The target is a bacterial GrpB family protein.

Target sequence: METKRKVEVVCHQSEWKQQFDHEANILREVFGNLISDIHHIGSTAIPGIKAKPIIDMLIEVKEIDEVDHFNYKLYQLGYISKGENGIVNRRFFIKGDEFNRTHHVHIFQTGNKEIDRHIRFRDYLIKHPDEAEFYSNLKEELAKKYPYDIEEYIKGKDQFIKVIDQKAAKKNLD

Starting minibinder sequence: QSEEELEEELEYYKEQFRQNENLRPYLEKIEEVAEENGLSLEEEIDLMQAVMAIMERYETEQRQARGGSSEDYLEELLSDF

Modelled complex:
Amino acid sequence: METKRKVEVVCHQSEWKQQFDHEANILREVFGNLISDIHHIGSTAIPGIKAKPIIDMLIEVKEIDEVDHFNYKLYQLGYISKGENGIVNRRFFIKGDEFNRTHHVHIFQTGNKEIDRHIRFRDYLIKHPDEAEFYSNLKEELAKKYPYDIEEYIKGKDQFIKVIDQKAAKKNLD
Amino acid sequence: QSEEELEEELEYYKEQFRQNENLRPYLEKIEEVAEENGLSLEEEIDLMQAVMAIMERYETEQRQARGGSSEDYLEELLSDF
């Protein structure tokens, strides 16, 4: 059985920063004082690398369980609530639908180590353009090799992500 | 939030329960509890949110116990990078 979703990776779009900023302003209005900070993360936050055109946003909140009270409001704005979606104490939302999504929103309580992990990964690749270029080419190659096999695409990235994650943690311990 | 907005929000949660095989079995019971105890619309919504959170934590723990073997789970976990 072939996959239902095509894996597409596109060149970096200058509009991604603006799309992030626009949505961040909307989400600040939704969550109000619950928000401690909002970050642009993932590959669309790294200039010059290819990515699936999905804006990854990380929101820090004061109390993670309070996020659940906003599920309907986010639904009215076009989001689908995914709950923890496999990561304890995360709230995960997608804007769009399972096949045509524009945003991923990851919400963590301030102090959750996933916050620093995502930020360090991004910052490391911004500061190391040779490794960012390697990641960009790896993703493009995997998308061409496995255009309808998302599991193999993801597996192909896994080891690189783990290596960078370890390097980023070592260099950003200050 | 008007009563009409609360009714729409409640129906949103009921539809989420109907569409999710793990939540669906609890919908009728929640409605029974709400009626028997005279819960307000806000209280019924709060109850549905609480049940949803408990079941989603249970699902997260089951996925982690299996090592994240679901294609959907693995895709979501790694697509963030």

All structures and binding outcomes here are computed predictions, not measurements.

If the binder carried Tyr12Leu and Glu71Tyr, would it lose grip on the target?

Prediction: Yes, its modelled grip loosens greatly. Binder Tyr12, in helix 1, rests against target Asn71, Tyr72 and Tyr75, while binder Glu71, in a loop, only grazes target Glu151. The variant cannot be placed reliably on the target. Losing the aromatic ring is a plausible cause, but neither edit is tested alone. The starting design remains the current lead.

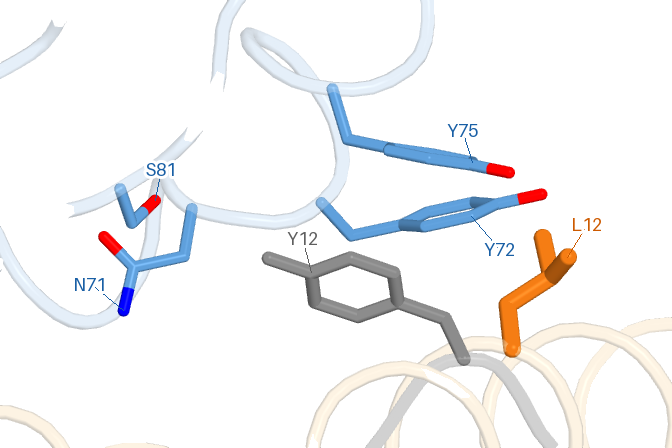
Tyr12Leu laid onto the earlier pose, with the old side chain gray, the new one orange, and target Asn71, Tyr72, Tyr75 and Ser81 blue. Only one of the repeated predictions is pictured each time, with dashes for its possible hydrogen bonds; some don't hold up in repeat predictions, and the text doesn't count them.

Would swapping the current lead for the Tyr12Trp variant improve binding?

Prediction: Yes, an improvement is expected. Tryptophan meets the same target residues as tyrosine, Asn71, Tyr72 and Tyr75, and its larger ring system probably covers this aromatic patch more fully. Binder Glu56 also gains contact with target Gly83. This variant becomes the current lead.

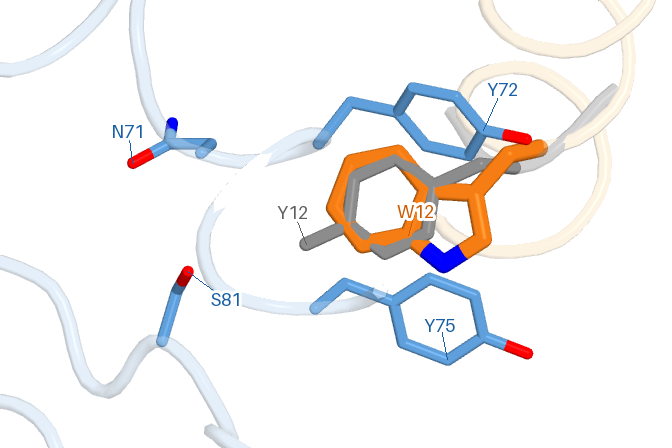
Tyr12Trp with target Asn71, Tyr72, Tyr75 and Ser81.

Is the variant with Met52Asn and Arg57Lys an upgrade or a downgrade?

Prediction: A large downgrade in computed binding. In helix 3, binder Arg57 lies against target Glu84 and Val88, forming a salt bridge to the former and a hydrogen bond to target Asn89. Lysine keeps only the salt bridge, and binder Thr60 loses target Ile87. Binder position 52 skims target Asn71 either way, so losing arginine's broad, hydrogen-bonding tip is the likelier cause. Both edits are dropped.

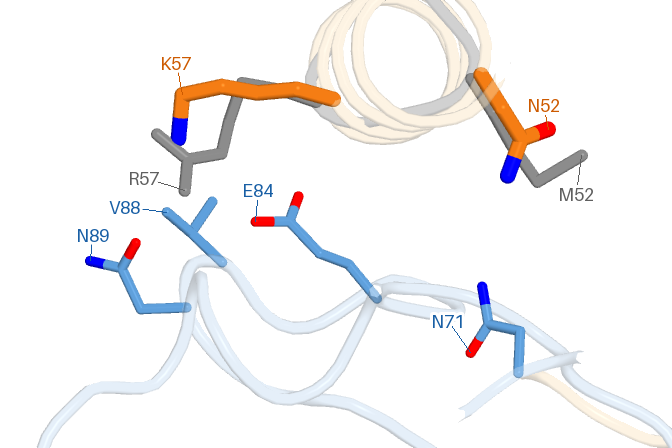
Arg57Lys and Met52Asn with target Asn71, Glu84, Val88 and Asn89.

With Glu9Arg and Leu74His, is binding tightened or loosened?

Prediction: Loosened, by the look of the model. Binder position 9 contacts target Tyr72 with either charge. In helix 4, His74 reaches target Lys162, where leucine had no consistent partner. However, binder Gln49 loses its hydrogen bond to the target Asp68 backbone, and binder Phe81 loses target Ile161. These indirect losses may outweigh the gain. Neither edit is kept.

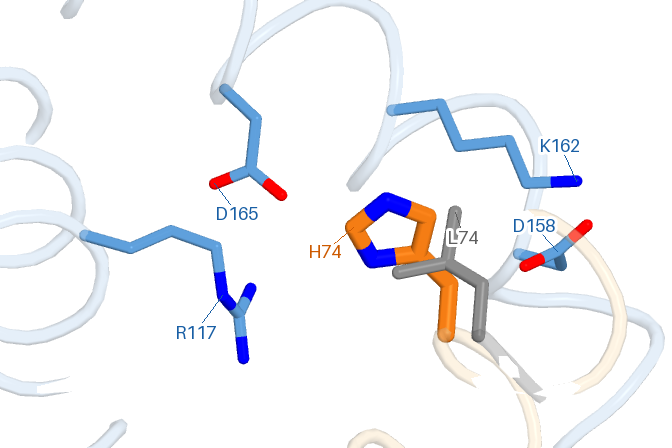
Leu74His with target Arg117, Asp158, Lys162 and Asp165.

Do Asp46Leu and Ser79Asp leave the target bound more firmly than the current lead does?

Prediction: Yes, more firmly, as modelled. Binder Ser79, in the terminal loop, only brushes target Lys52 and Ile154. Aspartate settles against that isoleucine and forms salt bridges with target Lys52 and Lys157. Binder Phe81 gains a backbone-to-backbone hydrogen bond with target Ser43, although binder Thr60 and Leu78 lose some packing. Binder position 46 hardly meets target His69 in either form, so charge pairing probably explains the gain. Both edits carry forward.

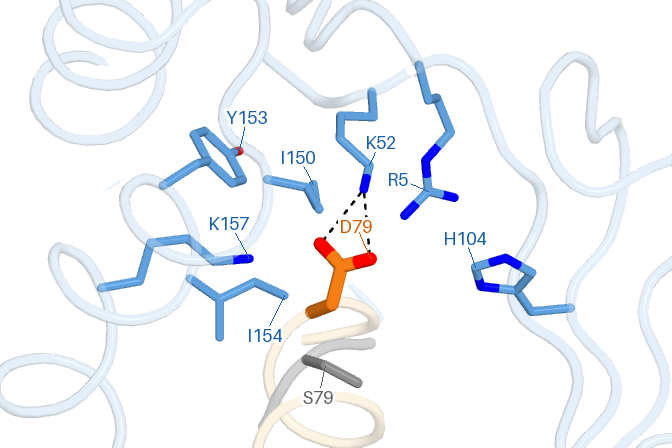
Ser79Asp with target residues including Lys52, Ile154 and Lys157.

Is Gln49Ile harmful or helpful to the complex?

Prediction: Neither; roughly neutral. This helix 3 position trades a hydrogen bond to target His69 for packing against target Asp68. Elsewhere, binder Asp80 gains a salt bridge to target Arg90 and binder Leu78 regains target Asp158, while the new backbone bond to target Ser43 disappears. The changes may cancel, and Gln49 stays.

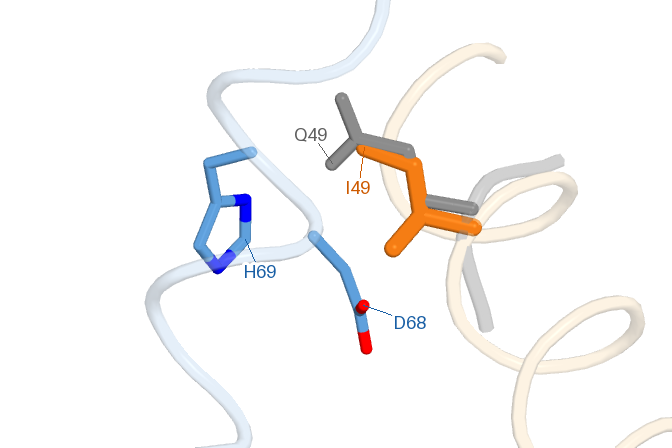
Gln49Ile with target Asp68 and His69.

Would a variant with Glu71Asp and Glu75Gln lose grip on the target?

Prediction: No, its expected grip stays about the same. Binder position 71 has no stable partner with either acid. In helix 4, Gln75 lies against target Glu151 and Ile154, whereas glutamate only grazed the latter. Removing a negative charge may ease that approach, but the added contacts bring no clear benefit. The current lead stands.

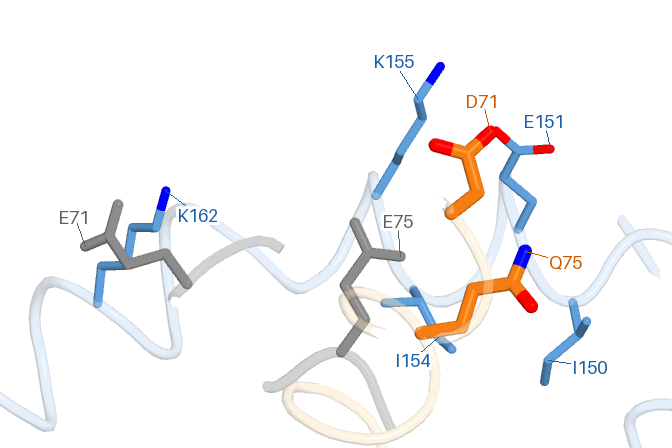
Glu75Gln and Glu71Asp with target residues including Glu151 and Ile154.

Would replacing the current lead with the Arg63Met and Asp80Trp variant improve binding?

Prediction: No, the computed change is lateral. Binder Asp80 contacts target His104 and His106 but sits near the like charge of target Asp56. Tryptophan removes that repulsion and fits against target Ile87, His106, Phe108 and His118, giving up a hydrogen bond to target His104. Binder Met63 sits closer to target Gly86 than arginine did, while the backbone-to-backbone bond to target Ser43 is lost. Extra packing may just offset the losses. Neither edit is kept.

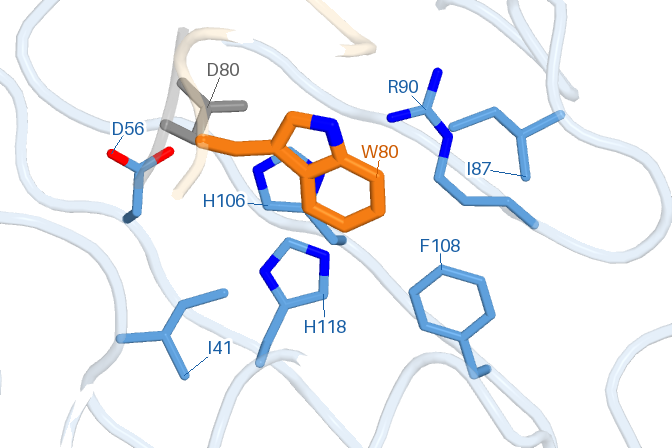
Asp80Trp with target residues including Asp56, Ile87, His106, Phe108 and His118.

For binding, is the Glu56Ser and Leu78Gly variant an upgrade or a downgrade?

Prediction: An upgrade, as modelled. In helix 3, binder position 56 exchanges packing against target Gly83 for a hydrogen bond to the target Glu84 backbone. Binder position 78 gives up target Ile161 and only skims target Ile154 and Lys157. A small hydroxyl may suit the site beside an acidic residue, and glycine may let the binder's tail settle, but the effects cannot be separated. Both edits join the current lead.

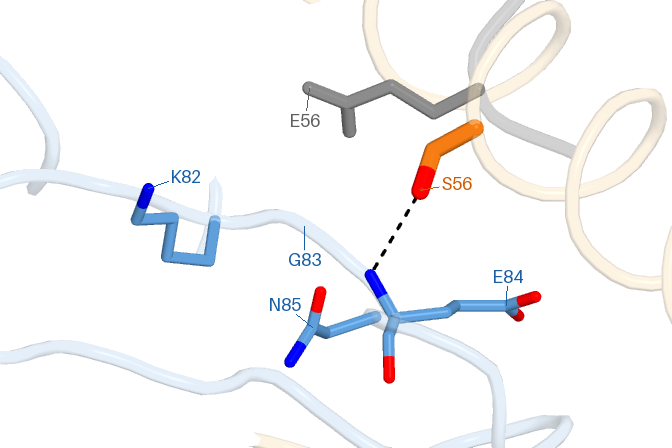
Glu56Ser with target Lys82, Gly83, Glu84 and Asn85.

With Arg63Met and Phe81Tyr, does binding tighten or loosen?

Prediction: Seemingly neither. Binder Phe81 nestles among target Arg117, His118, Phe121 and Ile161, with its backbone hydrogen-bonded to target Ser43 and Tyr135. Tyrosine holds no lasting contact, and binder position 63 stays marginal beside target Asn85 and Gly86. The contacts do not explain why this costs so little. The current lead is unchanged.

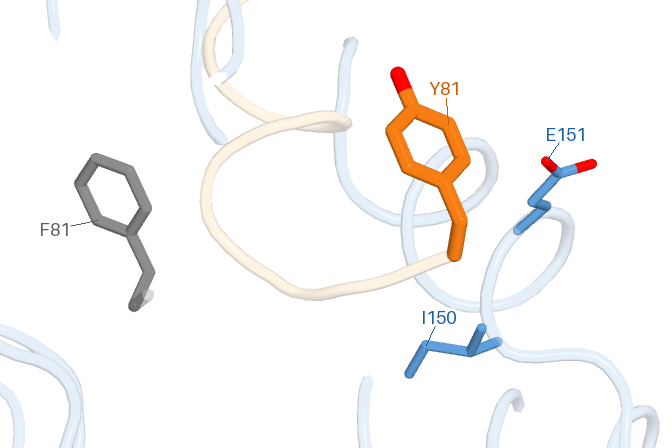
Phe81Tyr with target Ile150 and Glu151, the old binder laid onto the new pose.

Does Glu75Arg leave the target held more firmly than the current lead does?

Prediction: No, about as firmly in the model. Glutamate makes only glancing contact with target Ile154, and arginine finds no regular partner, so the charge reversal probably has little to disturb. The edit is set aside.

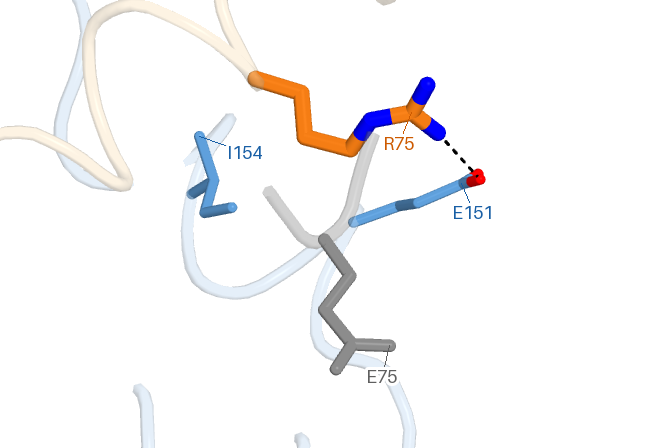
Glu75Arg with target Glu151 and Ile154, the old binder laid onto the new pose.

Are Glu76Lys and Asp80Gly together harmful or helpful to the complex?

Prediction: Roughly neutral. Binder position 76 loses only a faint contact with target Asn85. Binder position 80 gives up packing against target His106, but the glycine backbone hydrogen-bonds to target Gly42, Asp56 and His118, which may compensate. Neither edit carries forward.

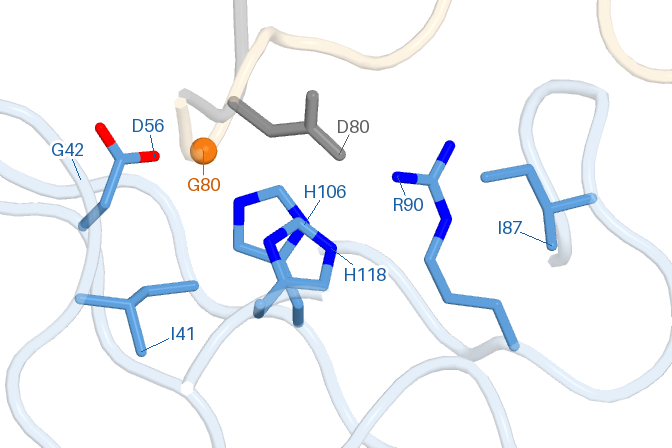
Asp80Gly with target residues including Gly42, Asp56, His106 and His118.

If Ala53Arg and Glu75Arg were made, would the binder lose grip?

Prediction: No, its computed grip is much the same, though the pose shifts. Binder Ala53 scarcely reaches the target, whereas Arg53 forms salt bridges with target Asp65 and Asp68 but approaches target Arg91. Binder position 75 moves from near target Ile154 to lie against target Arg117. Repulsion between arginines may offset the new bridges. The current lead stays.

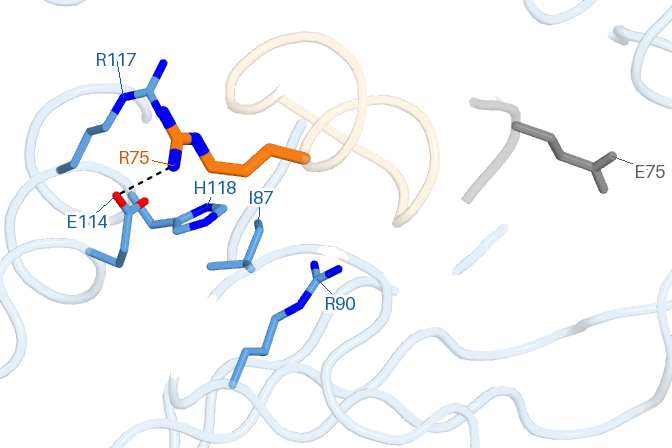
Glu75Arg with target residues including Glu114, Arg117 and His118, the old binder laid onto the new pose.

Would switching to the Arg63Met and Asp80Gly variant improve binding?

Prediction: No, a sideways move is expected. Binder position 80 trades packing against target His106 for a backbone hydrogen bond to target His118, while binder position 63 remains peripheral. Binder Thr60 switches its hydrogen bond from target Glu84 to Gly86, and binder Asp79 loses its bridge to target Lys52. The exchanges appear to balance, and neither edit is adopted.

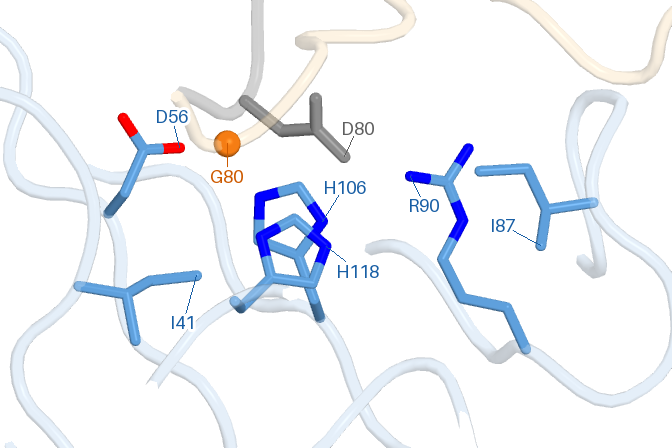
Asp80Gly with target residues including Asp56, His106 and His118.

Is the Arg57Gln and Leu77Tyr variant an upgrade or a downgrade?

Prediction: A large downgrade in modelled binding. Binder Gln57 still touches target Glu84 but lacks arginine's salt bridge, its packing against target Val88 and its hydrogen bond to target Asn89. In helix 4, binder position 77 leaves target Ile87 for Phe92. Either edit could contribute, although the earlier setback involving Arg57Lys points toward the arginine. Both are dropped.

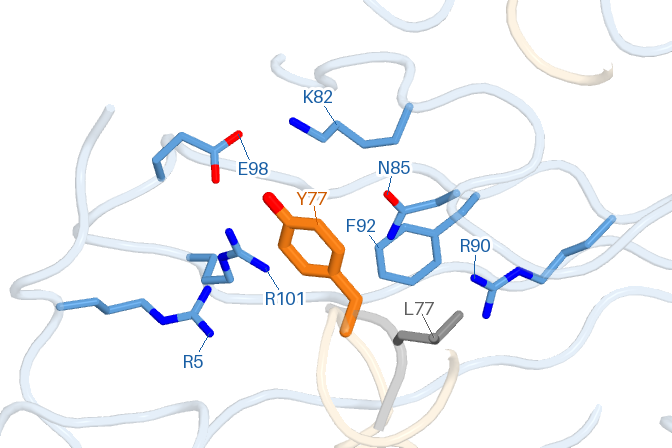
Leu77Tyr with target residues including Asn85, Arg90 and Phe92.

The best design overall carries Tyr12Trp, Asp46Leu, Glu56Ser, Leu78Gly and Ser79Asp. It is predicted to bind far better than the start, with a confidently modelled interface.

Final sequence: QSEEELEEELEWYKEQFRQNENLRPYLEKIEEVAEENGLSLEEEILLMQAVMAIMSRYETEQRQARGGSSEDYLEELGDDF

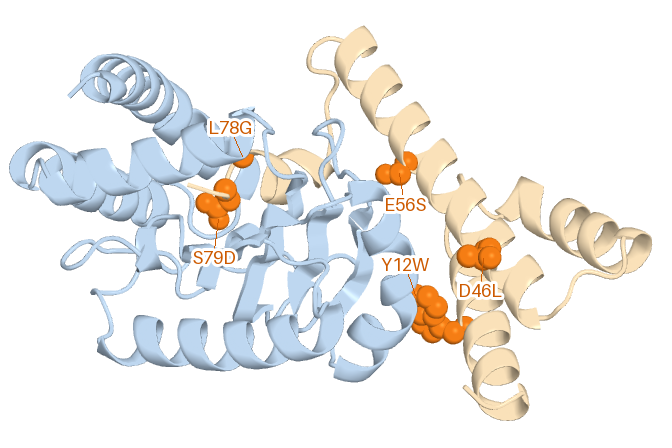
The final complex, with the target pale blue, the binder pale orange and side chains that differ from the start as orange spheres.

The predictions favor a large aromatic residue at binder position 12, against target Asn71, Tyr72 and Tyr75; tryptophan there is the only gain traced to a single edit. Along the target loop from Glu84 to Asn89, they favor arginine at binder position 57 and a small hydrogen-bonding residue at 56, supported by binder Thr60 and Leu77. In the binder's tail, they favor an acid at 79, facing target Lys52 and Lys157, and accept glycine at 78. Binder Phe81 makes extensive contacts but is not shown to be essential, and variants edited at binder positions 49, 53, 63, 75, 76 and 80 make little predicted difference. The changes to avoid are removing the ring at binder position 12 and replacing Arg57 and, less strongly, combining Glu9Arg with Leu74His, though each warning rests on paired edits.